Q: What surface does this minibinder cover? Its target is an MPN domain-containing protein from Chloroflexota.

Target, possibly a single domain of the protein: MLTIPKTLFDKMTRHLEAGYPYEACGILIGEVDDPIRPHDRRVHDVILVANAWDEVNERESQHNRYLISPDEYVKADREASKRGLDIVGVFHSHPDHPSQPSEMDRSQAWPGISYVIVSVCDGKVTTVQSWLLRSERDAFEEEPLVIGLAT

Starting binder: MSRRERRRRRREYLEILEILSEEIDILLEEWYYLKRTGQKEEAELYAEIIKALVFAWIAVFYLARQ

Computed backbone of the complex, before any changes:
């Protein structure tokens, strides 16, 4: 189960809407309930990142692709560790497509963190789903997403 | 486990984190060079290696906090 405060949920979804009609992305940092067998993740902050896919000279392909550059992963991890937190998830948008993972999403995924996929249709968020890569790395399984009241 | 044994174990994990962090920095410098020089395929390989090391770093950080 992934839990995110309403204020952080809105920060994430505004960033993803602002990226329409391109895929936008970011990193979630927070805490886990059991560091050995994580089941529940709680988001403490949303890190907004630029979609780095255009750096591979395919600007138009950002309509259906995203990339978080390795320096953004390193930066997010170091920020999280300074606060005693971890990277707990990655999020990205599907402009004009369902909030279900693609084969590209599966091939790039890491087990043990949440993958939040947000459908942005005609510039507006329509569906939001959270996914976990199976330990076999062959498929995603949906997990409950809980949006908390703002604090 | 004794208090002394817990401190020794934690120190060992912290040393591993430092080694991983140093290796990540070295690879990240090479990745920047490869990207700047248009070596696309090799830069993608380094990006995947760096990502894997970040997640290994996270796993060790979890263990250090036991």
């Amino acid at each position: 189960m992934l839990t995110i405060p309403k204020t952080l949920f809105d920060k994430m979804t505004r960033h993803l809407e602002a990226g329409y009609p391109y895929e936008a992305c970011g990193i979630l940092i927070g805490e886990v309930d059991d560091p050995i067998r994580p089941h529940d993740r709680r988001v403490h902050d949303v890190i907004l990142v630029a979609n780095a896919w255009d750096e591979v000279n395919e600007r138009e392909s950002q309509h259906n692709r995203y990339l978080i550059s390795p320096d953004e992963y390193v930066k997010a991890d170091r920020e999280a560790s300074k606060r005693g937190l971890d990277i707990v998830g990655v999020f990205h948008s599907h402009p004009d497509h369902p909030s279900q993972p693609s084969e590209m999403d599966r091939s790039q995924a890491w087990p043990g963190i949440s993958y939040v996929i947000v459908s942005v249709c005609d510039g507006k968020v329509t569906t939001v789903q959270s996914w976990l890569l199976r330990s076999e790395r062959d498929a995603f399984e949906e997990e409950p997403l809980v949006i908390g009241l703002a604090t | 486990m004794s208090r002394r044994e817990r401190r020794r174990r934690r120190r060992e994990y912290l040393e591993i984190l430092e080694i991983l962090s140093e290796e990540i920095d070295i690879l990240l410098e090479e990745w920047y060079y490869l990207k700047r020089t248009g070596q696309k395929e090799e830069a993608e390989l380094y990006a995947e290696i760096i990502k894997a090391l970040v997640f290994a770093w996270i796993a060790v950080f979890y263990l250090a906090r036991q």

A: The binder's two helices cover a target helix bearing Pro70, Asp71, Tyr73, Val74, Asp77, Arg78 and Ser81, plus nearby loop residues including Pro35, Asp86, Trp110 and Ile113. However plausible, the structures and binding effects described here are computed, not measured.

Q: What do the binder mutations Phe61Lys and Tyr62Ile do?

A: In the second helix, Phe61 rests against the target's Ser81 and Gly84, and Tyr62 against its Val32, Pro35 and Asp86. This design outperforms the start in silico and becomes the running best. Lys61 forms salt bridges with the target's Asp77 and Asp86 and hydrogen bonds with its Ser81 and Leu85 backbone, while Ile62 touches only Pro35. A positive charge probably suits this acidic patch, though either mutation could contribute.

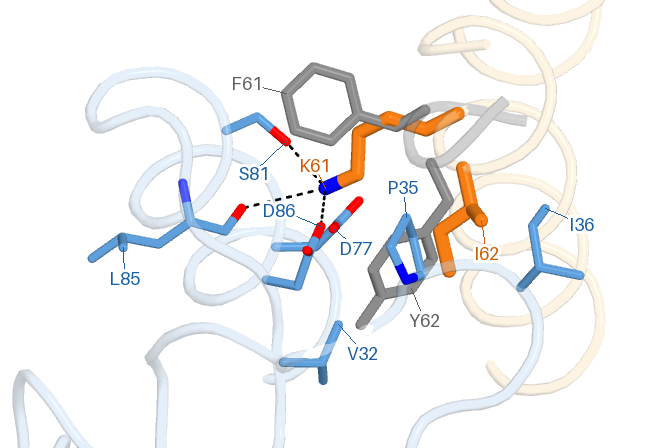
Phe61Lys and Tyr62Ile, with old side chains gray, new ones orange, and target residues, including Pro35, Asp77, Ser81 and Asp86, blue. Here and below, any dashes link polar atoms that lie close in one sampled model; the discussion ignores those that don't recur across predictions.

Q: What about adding Lys51His and Arg65Lys?

A: Lys51 lies against the target's Tyr73 and hydrogen-bonds to its Gln108 backbone, while Arg65 pairs with its Asp86. The result is a poorer predicted binder and is dropped. His51 keeps Tyr73 but trades Gln108 for Trp110, and Lys65 retains the salt bridge. The binder's Val54 and Trp57 also lose packing, which may explain the decline.

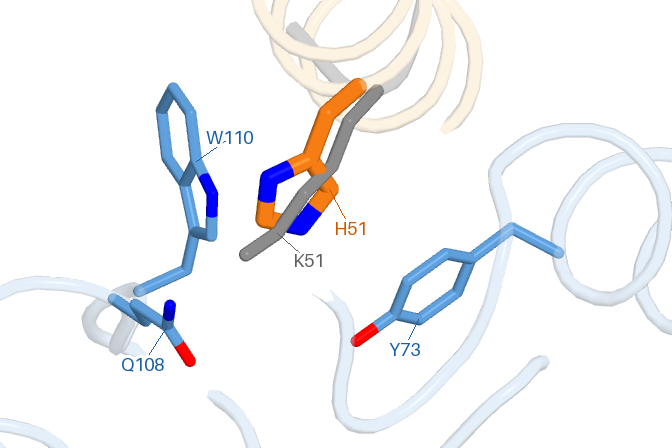
Lys51His beside the target's Tyr73, Gln108 and Trp110.

Q: How do Ser21Gln and Phe55Ile fare?

A: Ser21, in the first helix, hydrogen-bonds to the target's Arg78, and Phe55, in the second, nestles against its Tyr73, Trp110 and Ile113. The design badly underperforms the running best in silico. It cannot be placed reliably on the target, so its contacts are unknown. Losing the aromatic ring is a plausible cause, but the glutamine may matter too.

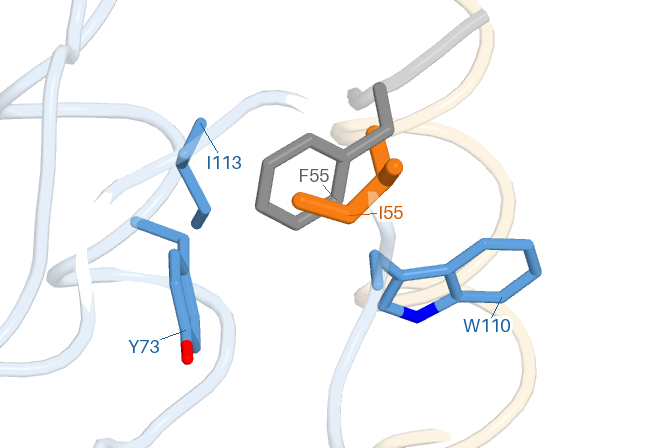
Phe55Ile with the target's Tyr73, Trp110 and Ile113.

Q: And Ser21Asp with Arg36Glu?

A: Ser21 again starts with its hydrogen bond to the target's Arg78, while the binder's Arg36 has no lasting contact. This is a better predicted binder, and both mutations carry forward. Asp21 forms a salt bridge with Arg78, and Glu36 stays off the interface. The new charge pair is the likelier explanation, although its effect is not isolated.

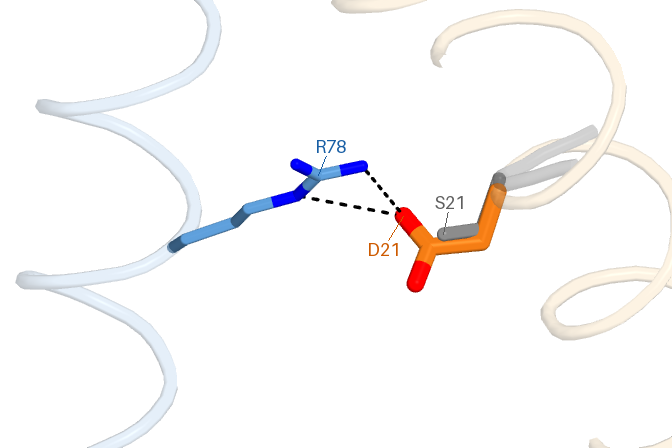
Ser21Asp next to the target's Arg78.

Q: What happens with Trp57Arg?

A: Trp57, in the second helix, leans on the target's Asp77 and Ser81. Replacing it outperforms the running best in silico, so the mutation is kept. Arg57 still packs against Asp77, and now also forms a salt bridge with it and a hydrogen bond with Ser81. Arginine seems to answer these polar groups better than a largely nonpolar ring does.

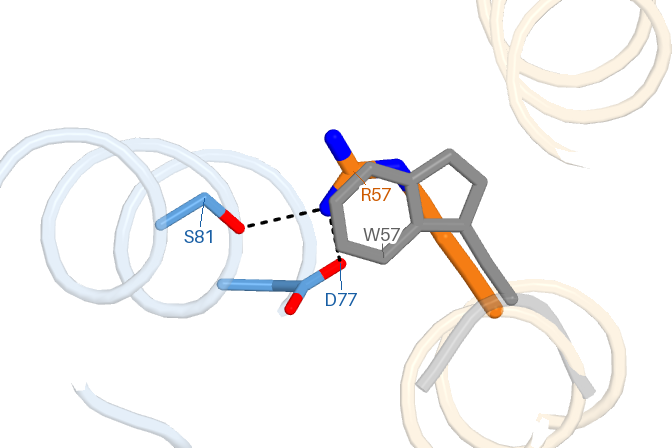
Trp57Arg alongside the target's Asp77 and Ser81.

Q: What comes of Arg3Glu and Glu29Ala?

A: Neither first-helix residue touches the target consistently. Predicted binding is about the same, and the running best stands. The replacements also find no partner, which probably explains why these charge changes matter little.

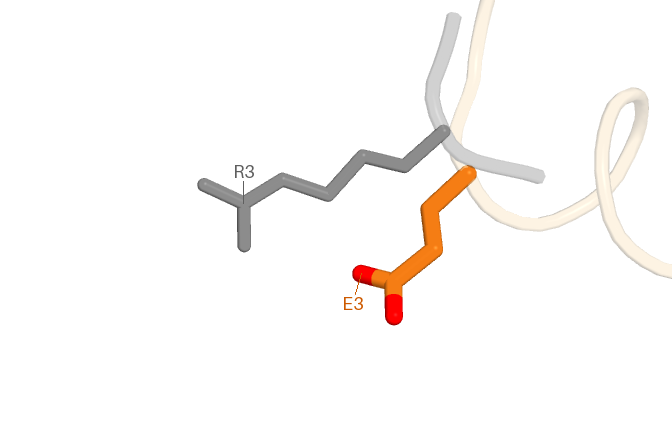
Arg3Glu, with no target residue near enough to draw.

Q: How about Glu15Arg and Leu34Phe?

A: Both sit in the first helix without a stable target contact. The design ties with the running best in silico and is not adopted. Neither Arg15 nor Phe34 engages the target, so the new charge and ring apparently go unused.

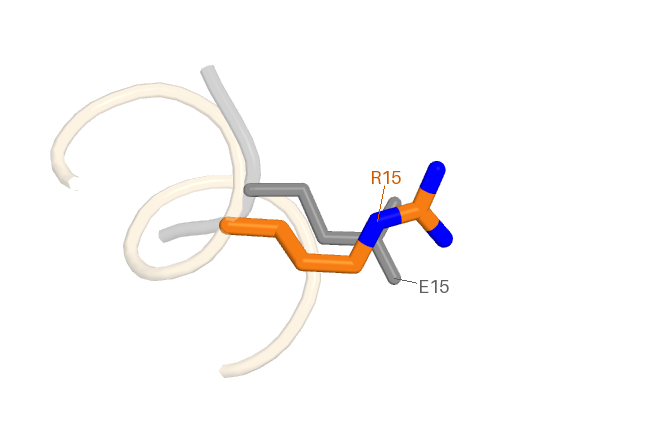
Glu15Arg, with no target residue within drawing range.

Q: What does Ile26Gly do?

A: Ile26, also in the first helix, makes no persistent contact with the target. Computed binding holds level, leaving the running best in place. Gly26 makes none either. Glycine often destabilizes helices, but no penalty is apparent in this prediction.

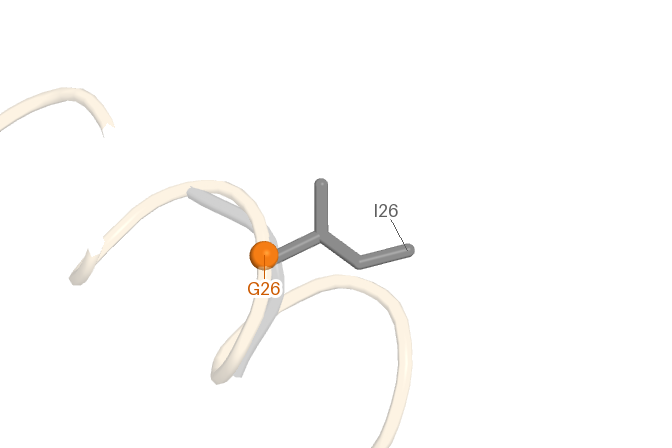
Ile26Gly, with no target residue close enough to show.

Q: And Glu15Arg alone?

A: Glu15 has no regular partner on the target. This design is neither a better nor a poorer predicted binder, and it is set aside. Arg15 gains no contact, suggesting that the position tolerates either charge.

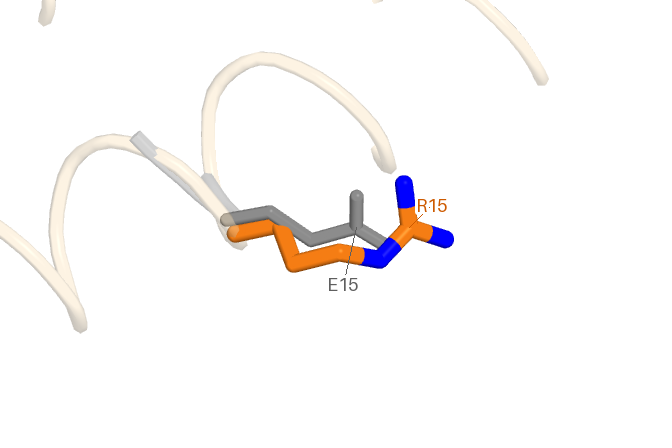
Glu15Arg as a single mutation, too far from target residues for any to appear.

Q: What is the effect of Tyr32Phe?

A: Tyr32, in the first helix, packs against the target's Asp71 and hydrogen-bonds to it. The design performs about as well in silico, and the running best keeps its tyrosine. Phe32 lacks the hydroxyl and no longer holds any contact, so that interaction appears dispensable.

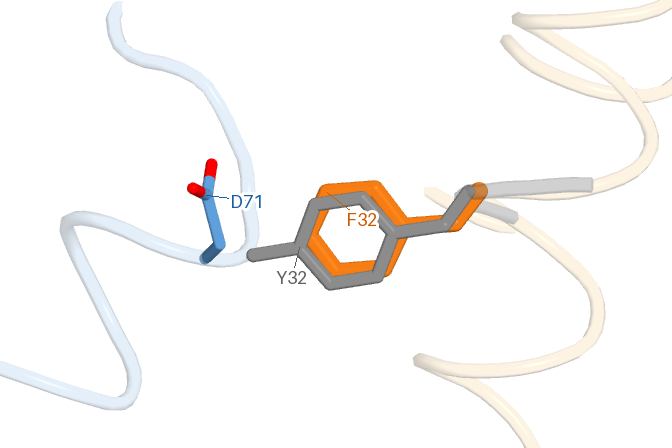
Tyr32Phe near the target's Asp71.

Q: How do Lys51Leu and Ala52Met compare?

A: Lys51 touches the target's Tyr73 and bonds to its Gln108 backbone, while Ala52 only grazes its Trp110. Predicted binding is essentially unchanged, and neither mutation is kept. Leu51 lies against Tyr73 and Trp110, and Met52 against Trp110. This added nonpolar contact may offset losing both the hydrogen bond and the packing of the binder's Val54 against Tyr73.

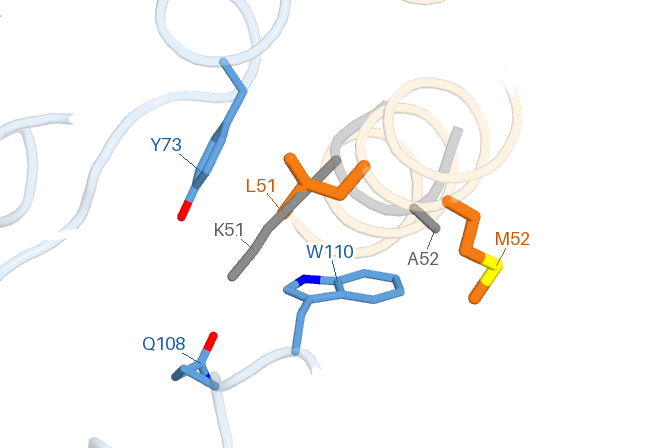
Lys51Leu and Ala52Met with the target's Tyr73, Gln108 and Trp110.

Q: What about Val54Ile with Gln66Glu?

A: Val54, in the second helix, sits against the target's Tyr73, Val74 and Asp77, and the terminal Gln66 against its Pro35. The pair underperforms the running best in silico. Ile54 loses Tyr73, and Glu66 shifts to the target's Ile36. The binder's Phe55 also loses Tyr73, and its Asp21 loses the salt bridge to Arg78. Extra bulk at 54 may nudge the helices out of place, though Glu66 could share responsibility.

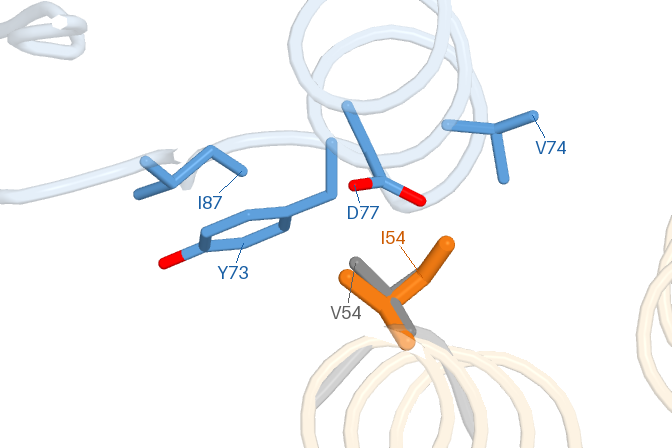
Val54Ile among the target's Tyr73, Val74, Asp77 and Ile87.

Q: And Ile50Val with Gln66Arg?

A: Ile50, in the second helix, meets the target's Pro70, and Gln66 meets its Pro35. The design is a comparable predicted binder, so the running best stays. Val50 still reaches Pro70, which the binder's Leu28 now touches too, while Arg66 has no settled contact. A slightly smaller branched side chain seems adequate at 50.

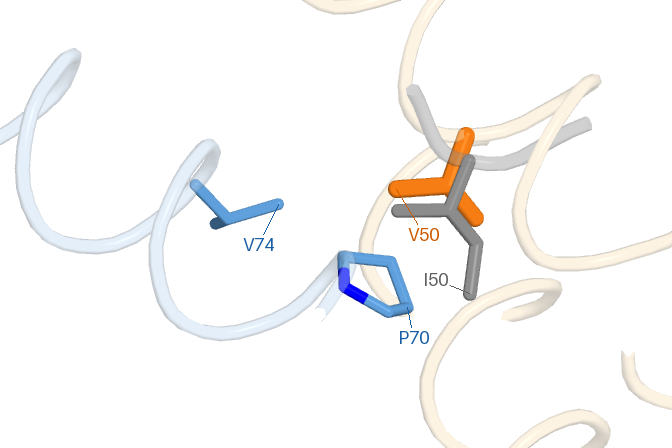
Ile50Val beside the target's Pro70 and Val74.

Q: What does Ile50Tyr do?

A: It replaces the same isoleucine that rests on the target's Pro70. This single mutation gives a far poorer predicted binder. No trustworthy bound arrangement emerges, so contacts cannot explain the loss, but the ring may be too large for the space.

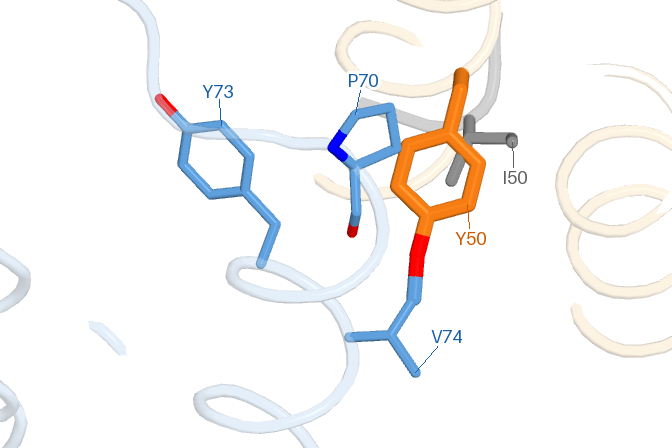
Ile50Tyr with the target's Pro70, Tyr73 and Val74.

Q: How does Ile50Phe fare with Phe55Met?

A: Ile50 contacts the target's Pro70, and Phe55 its Tyr73, Trp110 and Ile113. In silico, the design underperforms the running best by a wide margin. Phe50 still touches Pro70, but Met55 retains only Trp110. Crowding at 50 and thinner packing at 55 could both contribute.

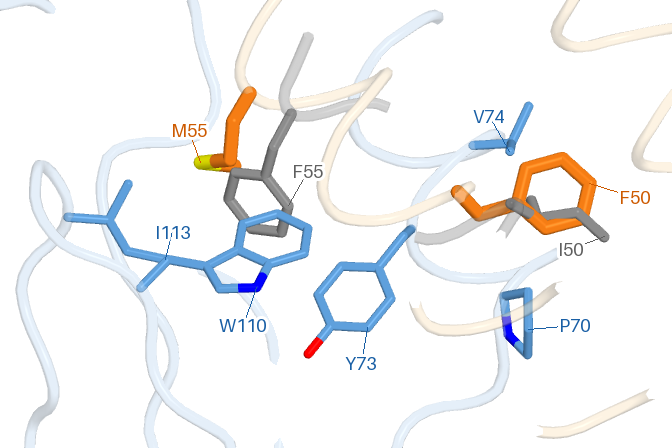
Ile50Phe and Phe55Met facing the target's Pro70, Tyr73, Val74, Trp110 and Ile113.

Q: What if Phe55Met comes with Val54Ala?

A: Val54 touches the target's Tyr73, Val74 and Asp77, next to where Phe55 meets its Tyr73, Trp110 and Ile113. The outcome is a much poorer predicted binder. Ala54 merely brushes Asp77, Met55 loses Ile113, and the binder's Lys51 loses its hydrogen bond. A salt bridge appears between the binder's Lys35 and the target's Glu55, but apparently cannot make up for the lost central packing.

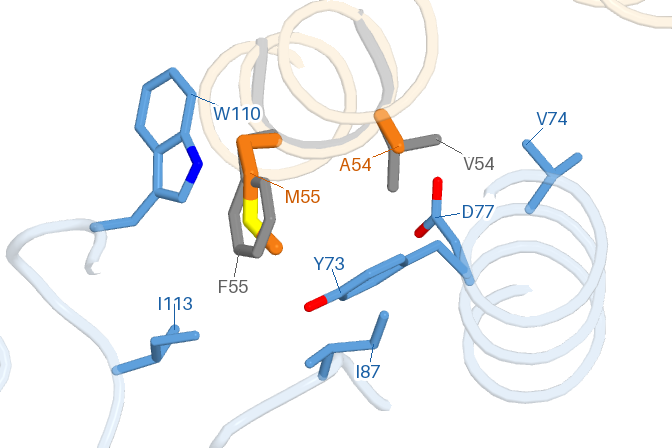
Val54Ala and Phe55Met with target residues including Tyr73, Val74, Asp77, Trp110 and Ile113.

Q: What about Ala52Leu and Val54Gln?

A: Ala52 just skims the target's Trp110, while Val54 fits against its Tyr73, Val74 and Asp77. This design heavily underperforms the running best in silico. Leu52 holds no contact, and Gln54 bonds to the Tyr73 backbone while touching Tyr73, Val74 and Trp110. The binder's Lys51 loses Tyr73, and its Phe55 leaves Tyr73 and Ile113 for the target's Pro111. The longer, polar glutamine may be disrupting its neighbours' packing.

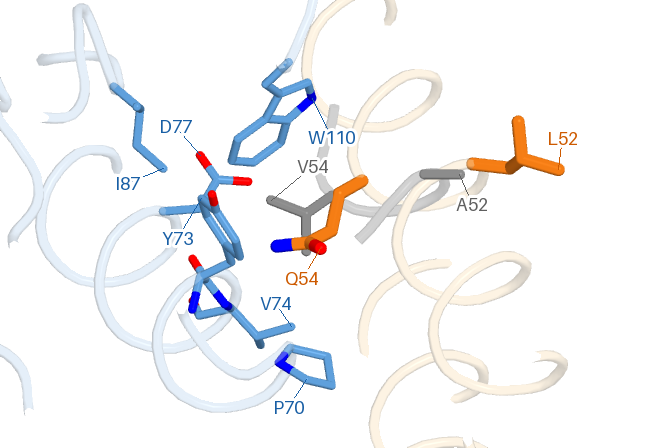
Ala52Leu and Val54Gln with target residues including Tyr73, Val74, Asp77 and Trp110.

Q: Which design is best overall?

A: It is the one combining Ser21Asp, Arg36Glu, Trp57Arg, Phe61Lys and Tyr62Ile, a far better predicted binder than the start, with a confidently modelled interface.

Its sequence: MSRRERRRRRREYLEILEILDEEIDILLEEWYYLKETGQKEEAELYAEIIKALVFARIAVKILARQ

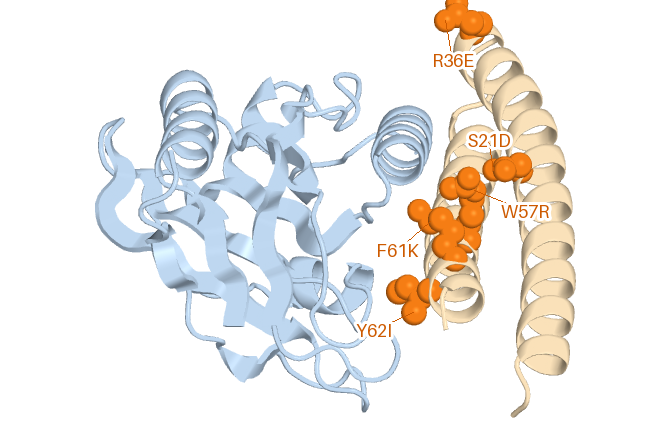
The whole final complex, with the target pale blue, the binder pale orange and side chains that differ from the start as orange spheres.

Q: So what does this target want from a binder?

A: The predictions favor a closely fitted nonpolar center flanked by complementary charges. In the center, that means isoleucine or valine at binder position 50 against the target's Pro70, valine at 54 against its Tyr73 and Val74, and phenylalanine at 55 against its Tyr73, Trp110 and Ile113. On the flanks, the binder's Asp21 and Asp25 pair with the target's Arg78, while the binder's Arg57, Lys61 and Arg65 meet the acidic patch of Asp77 and Asp86. Among the gains, only Arg57 is isolated by a single mutation.

The predictions argue against aromatic rings at 50, resizing Val54 or making it polar, and giving up the ring at 55, although the evidence at 54 and 55 comes entirely from paired mutations. Changes confined to positions away from the interface leave predicted binding about the same.